# Substitutions in a minibinder against a ubiquinol-cytochrome C chaperone

The target was a ubiquinol-cytochrome C chaperone from Alphaproteobacteria, or possibly one domain of it.

Target sequence: MLFGLFGRRIPESRQAVYGAIVAQARQPAFYLDHAVPDTVEGRFEMILVHATLMFHRLGREAPATRAAAQDVLDIFFTDMDRNLRELGVGDLSVGKKMKKLGMAYAGRSQAYSRAIAAGDATELTSAVLRNVYRGDAGAADPAARVAAYMLAATARLDGQSADDLIEARIVWPDPVSFADPNSRPTAPSPDAGAAPTPVSPS

The site was a largely helical surface with a nonpolar centre and charged edges, together with a short stretch near the target's N terminus. An 85-residue minibinder met it with three helices.

Starting binder sequence: MSEEDKILERLLEKLKKELIKRMKKALKENGGKLSPEIQNRLYEEYFEDAEKVLKENNITDPEVQEKFYAYAVIIFFRLLLQFSH

Modelled complex:
Amino acid sequence: MLFGLFGRRIPESRQAVYGAIVAQARQPAFYLDHAVPDTVEGRFEMILVHATLMFHRLGREAPATRAAAQDVLDIFFTDMDRNLRELGVGDLSVGKKMKKLGMAYAGRSQAYSRAIAAGDATELTSAVLRNVYRGDAGAADPAARVAAYMLAATARLDGQSADDLIEARIVWPDPVSFADPNSRPTAPSPDAGAAPTPVSPS
Amino acid sequence: MSEEDKILERLLEKLKKELIKRMKKALKENGGKLSPEIQNRLYEEYFEDAEKVLKENNITDPEVQEKFYAYAVIIFFRLLLQFSH
């Protein structure tokens, strides 16, 4: 089972899929229009959201396609320490950091996937409010907009071929389309429009 | 494959074997089901095992440890899916 896990080259396409997940998670509208906290934690929560959407879509496919999704998951976990270093958790051991990441993945993945499978916008909104907005009751409206975005993304990914998706030809909804036209933007951090963390080595 | 990667693969396989034993025992003791509470306990015990494996083999380089733990997390969730169906 683990034979060949180390030392093999992950195809450039799989690294591009992870890059596309990160790039979409970094879209400024999430932070400006939907008030996702523009912190390292909020940025990671959005990566977890988009990773979950992709794995939910690919999890029902044939074994070869699921292997490609597994390559992306491997990249996600091996790169997460780099993305977490800005959280100020430098005193935590490597083990505690990775343990915490695994628990966050498991909890978010289960909650989002269950709500999506049921088509339950209310349950999905509650999961988003809890995980992305830290249970802040004042964020109920933006959490509902992110949940609506996630359901639209689920439908959009369902309509795209698995072959296109694993080759990083992914079409996401535009999160701007879910903004309240009357809301005022929050002040963005300098990182809100930053280029995605590289996961496609050249 | 580097010598370091060969060592990590061997240690991960050892860790995987212990996790399989724990999951099988938990299934037997709990009527063939792994509740979320049992899954969390298995995860905690698994990470204690992982830390012990690194200590017993003198793996102290943080980058090597990080690689080991990343794959350890992957192994846990692959096996959980297999045993929870």

At the start, binder helix 1 gathered around target Phe6, helix 2 lay along the target from Met98 to Met103, and helix 3 crossed target Asp74, Phe77 and Val94. Each trial made one substitution in the parent sequence, meaning the best design up to that point. All structures and changes in binding came from computation, not measurement.

## The target's N terminus and binder helix 2

Trial 1. The predicted outcome of Y71M was a complex of about unchanged stability. In binder helix 3, Tyr71 had rested on target Leu5 and Phe6, whereas methionine touched target Phe3 and Phe6. This looked like an even exchange of nonpolar contacts. New contacts from binder Pro36 and Gln39 to target Gln110 brought no evident benefit, and tyrosine stayed.

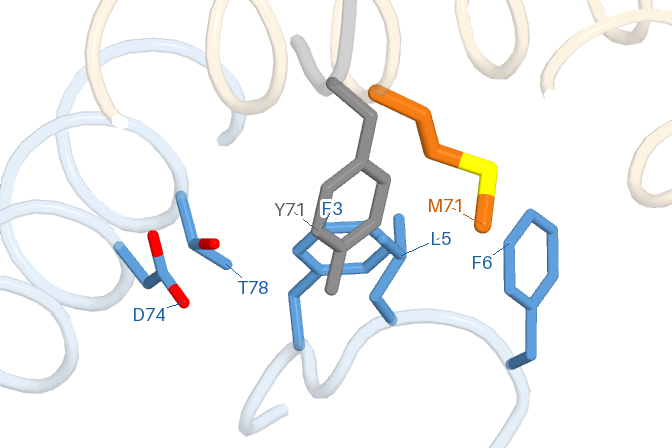
Y71M, with the old side chain in gray, the new one in orange, and target Phe3, Leu5, Phe6, Asp74 and Thr78 in blue. These views use one predicted model apiece and draw its polar contacts as dashes; the description keeps to bonds found in a majority of the models.

Trial 2. P36D was expected to improve binding by a large margin. Pro36, in binder helix 2, had made no lasting contact, but aspartate lay against target Gln110 and formed a salt bridge with target Arg114. Binder Gln39 and Asn40 also gained hydrogen bonds to target Gln110, and binder Phe77 reached target Leu73. The new charge pair probably anchored this end of the helix. P36D entered the parent sequence.

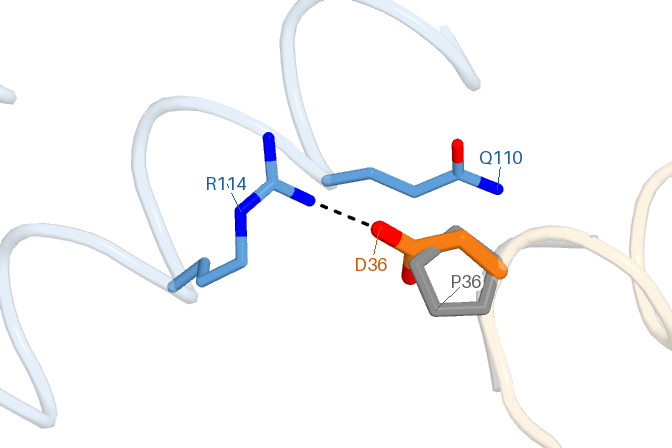
P36D beside target Gln110 and Arg114, with the old binder superimposed on the new pose.

Trial 3. There was reason to expect that Y43F made binding neither stronger nor weaker. Removing the hydroxyl from this helix 2 residue cost a hydrogen bond to the backbone of target Lys99, but the ring still covered target Lys99, Gly102 and Met103. The hydroxyl therefore appeared dispensable. The parent sequence kept Tyr43.

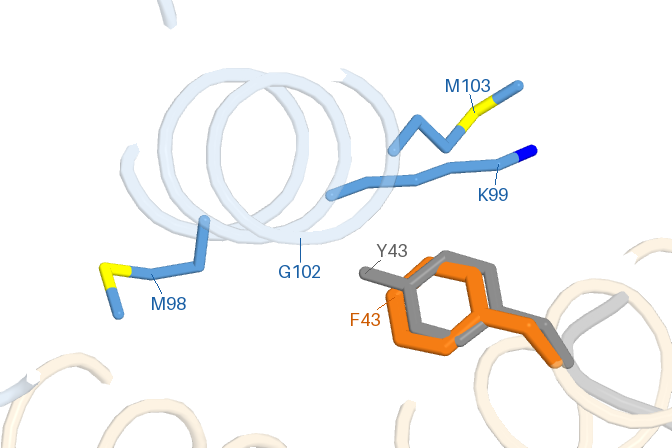
Y43F with target Met98, Lys99, Gly102 and Met103.

## Binder helix 3 and its flanks

Trial 4. In the prediction, E66D seemed not to matter for binding. Binder Glu66 had paired with target Arg85 and touched target Val94. The shorter aspartate gave up the salt bridge and instead hydrogen-bonded to target Ser93 and the backbone of target Val94 and Gly95. One set of polar contacts plausibly made up for the other, and Glu66 was retained.

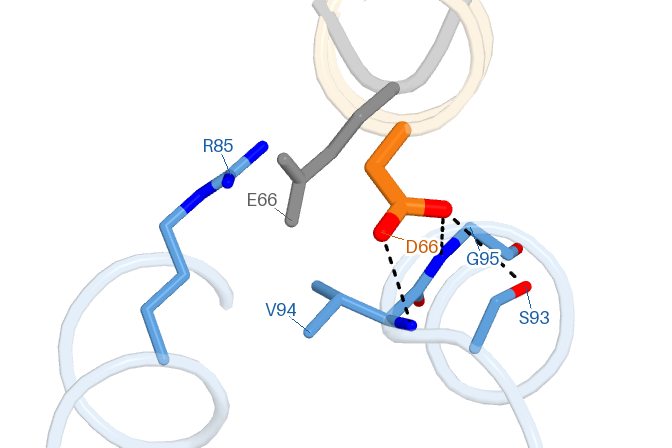
E66D with target Arg85, Ser93, Val94 and Gly95.

Trial 5. The R78H variant's modelled affinity was lower than that of the parent sequence. Binder Arg78 had formed a salt bridge with target Asp74 and a hydrogen bond from its own backbone to target Gln70, although it sat near the positive charge of target Arg8. Histidine still touched Gln70 but made neither bond, and binder Phe77 lost contact with target Leu73. The missing polar bonds were a likely cause, and R78H was discarded.

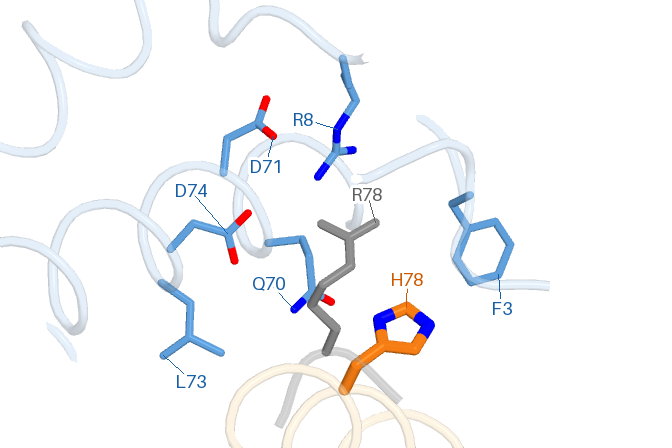
R78H among target Phe3, Arg8, Gln70, Asp71, Leu73 and Asp74.

Trial 6. Taken alone, the Y69F variant might well bind as tightly as the parent sequence, according to the prediction. Binder Tyr69 had touched target Gly95, while phenylalanine also reached target Val94 and Met98. Tyrosine had made those same contacts in the starting design, so either ring seemed to suit this nonpolar patch. Tyr69 remained.

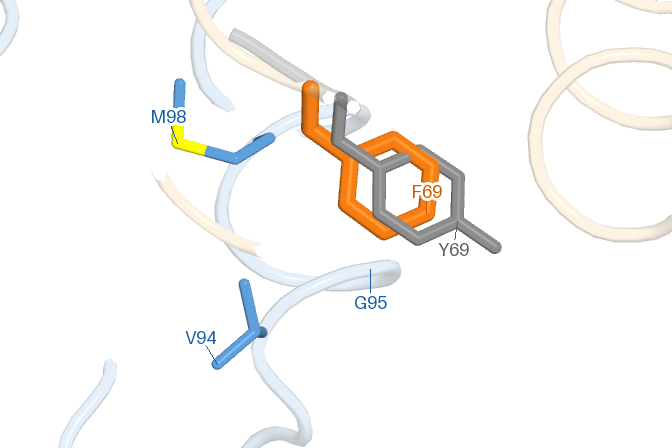
Y69F with target Val94, Gly95 and Met98.

## Around target Lys99 and Phe6

Trial 7. The computed outcome of E44Y was a less stable complex. Glu44, in binder helix 2, had formed a salt bridge with target Lys99, and the uncharged tyrosine found no persistent partner. Contacts gained elsewhere, from binder Asn40 to target Met103 and binder Glu66 to target Arg85, apparently did not repay the lost charge pair. Glutamate stayed.

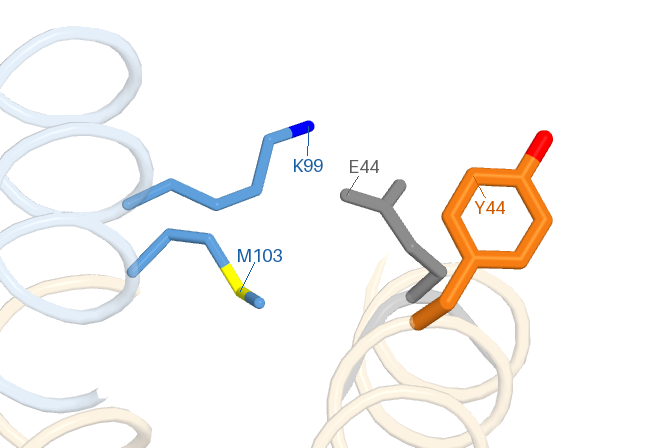
E44Y with target Lys99 and Met103.

Trial 8. Y71M, now tried with Asp36 in the binder, was expected to leave binding as it was. Methionine held on to target Phe6 but lost the tyrosine's contact with target Leu5. As in trial 1, a flexible nonpolar side chain appeared to serve about as well as the ring. The substitution was not carried forward.

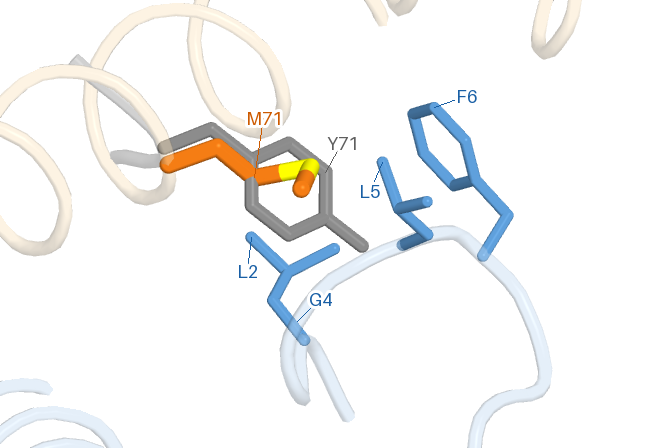
Y71M with target Leu2, Gly4, Leu5 and Phe6.

## The helices bearing target Asp74 and Lys99

Trial 9. There was reason to expect that R78N made binding stronger. Binder Asn78 kept the packing and backbone hydrogen bond with target Gln70, and replaced the salt bridge to target Asp74 with a hydrogen bond. The neutral amide may have helped by engaging Asp74 without placing a positive charge near target Arg8. Binder Phe47 also gained contact with target Gly95, and binder Glu66 packed against target Arg85. R78N joined P36D in the parent sequence.

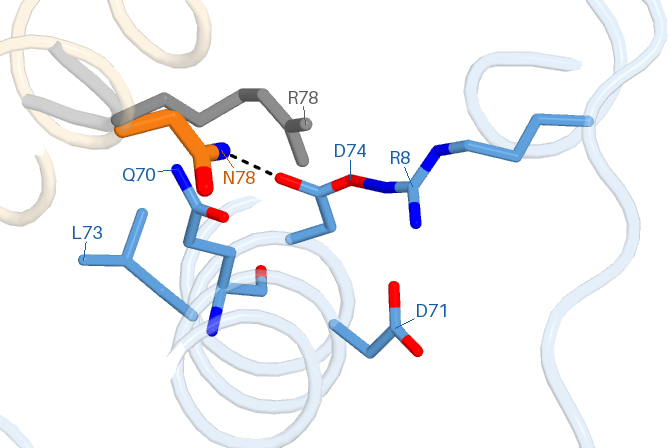
R78N with target Arg8, Gln70, Asp71, Leu73 and Asp74.

Trial 10. Repeated in the new parent sequence, Y43F again seemed not to matter for predicted binding. The ring stayed on target Lys99, Gly102 and Met103 while the hydrogen bond to the target backbone disappeared, supporting the reading of trial 3. Binder Tyr43 was kept.

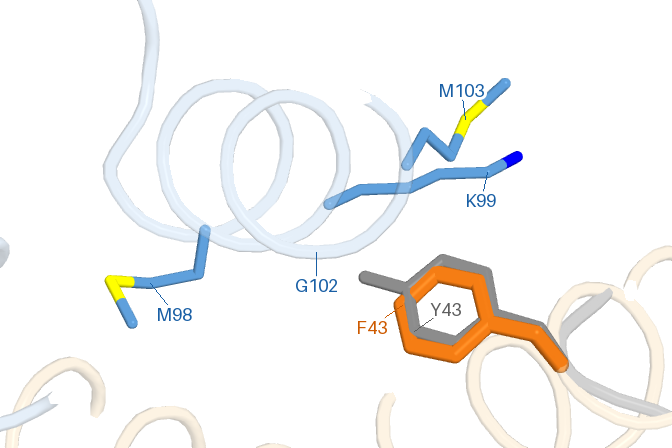
Y43F beside target Met98, Lys99, Gly102 and Met103.

Trial 11. Compared with the parent sequence, the I74M variant had lower computed affinity. At this helix 3 position, both side chains lay against target Asp74 and Phe77, so their own contacts did not explain the result. Elsewhere, binder Asn78 gained a hydrogen bond to target Gln70, but binder Glu9 left target Phe6 and binder Phe77 left target Leu73. The stiffer, branched isoleucine may have seated the binder better, and it was retained.

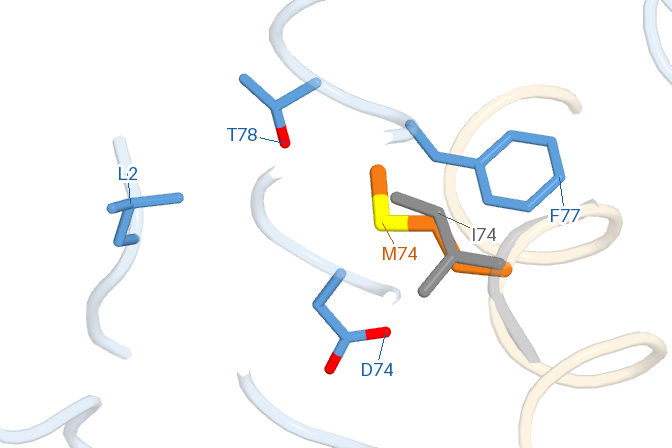
I74M with target Leu2, Asp74, Phe77 and Thr78.

Trial 12. Taken alone, the A70L variant was predicted to bind more tightly than the parent sequence. Ala70, in binder helix 3, had only grazed target Asp81 and Met98. Leucine settled against both, as well as target Phe77 and Thr78. The larger side chain probably filled space that a methyl group had left open, burying nonpolar surface at the centre of the site. A70L was carried forward.

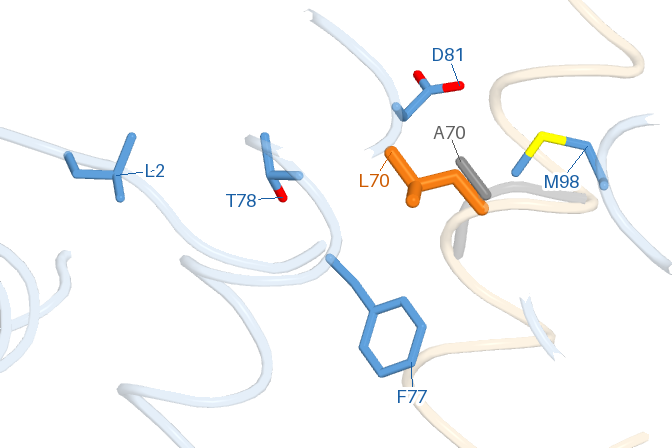
A70L among target Leu2, Phe77, Thr78, Asp81 and Met98.

Trial 13. The modelled outcome of the reversion N78R was a complex about as stable as before. Arginine again sat near target Arg8, but now formed salt bridges with both target Asp71 and Asp74 and added a hydrogen bond to the backbone of target Gln70. These extra bonds may have offset the repulsion, suggesting that asparagine's earlier advantage depended on the surrounding sequence. Binder Asn78 stayed.

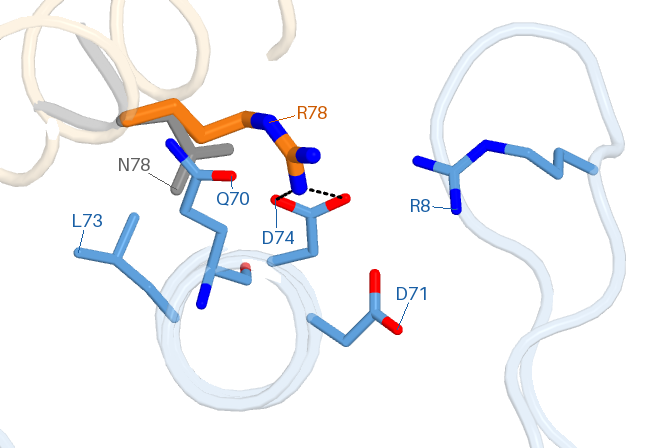
N78R with target Arg8, Gln70, Asp71, Leu73 and Asp74.

## Along binder helices 1 and 2

Trial 14. E13K was expected to leave binding much as it was. Glu13, in binder helix 1, had no stable contact, while lysine reached target Phe6. Several binder residues already surrounded that ring, so another flexible side chain perhaps had little to add. E13K was not adopted.

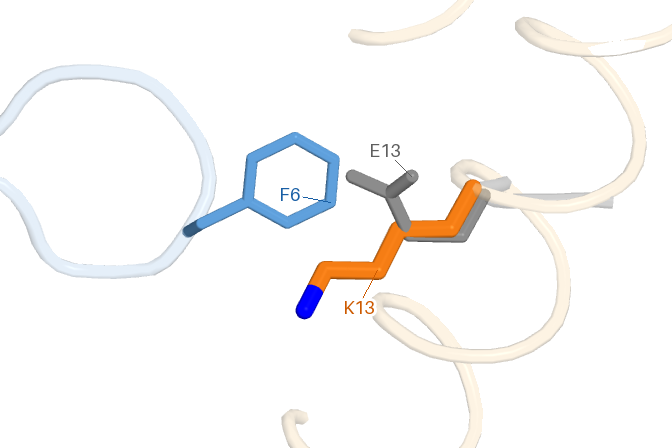
E13K with target Phe6.

Trial 15. There was reason to expect that E48D neither strengthened nor weakened binding. Neither acid at this helix 2 position held a contact with the target, and the charge was conserved. Binder Leu8 lost its contact with target Phe6 at no apparent cost. The parent sequence kept Glu48.

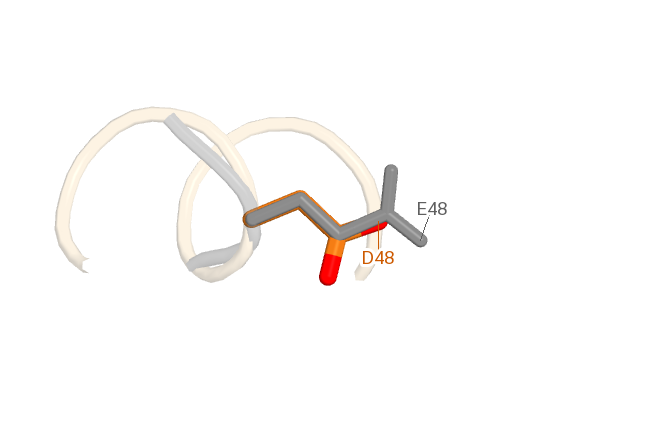
E48D, with no target residue near enough to be drawn.

## The whole interface

The best design was P36D+A70L+R78N, predicted to bind far better than the starting design, with a confidently modelled interface.

Final binder sequence: MSEEDKILERLLEKLKKELIKRMKKALKENGGKLSDEIQNRLYEEYFEDAEKVLKENNITDPEVQEKFYLYAVIIFFNLLLQFSH

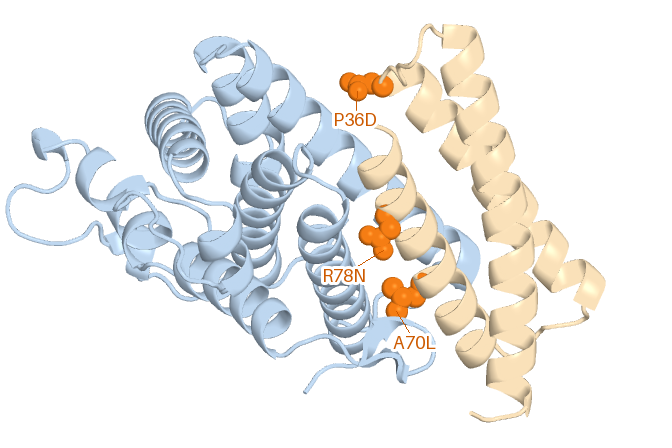
The final complex, with the target in pale blue, the binder in pale orange, and the side chains changed by P36D+A70L+R78N as orange spheres.

The predictions favored a well-filled nonpolar centre on binder helix 3, with leucine over alanine at position 70 and isoleucine over methionine at 74, both against target Phe77. Aromatic rings at binder positions 43, 47, 69 and 77 covered the target from Val94 to Ala106. Tyrosine and phenylalanine served about equally at 43 and 69, while 47 and 77 were never varied. Binder helix 1 and either tyrosine or methionine at position 71 covered target Phe6.

Around that centre, the predictions favored acids facing the target's basic residues: binder Asp36 opposite target Arg114, which gave the largest gain, and binder Glu44 opposite target Lys99. Binder position 78 did best with a side chain that bonded to target Asp74, either asparagine or, with Leu70 present, arginine. The substitutions tried at binder positions 13, 48 and 66 offered nothing. Those to avoid, as modelled, were tyrosine at 44, methionine at 74 and histidine at 78.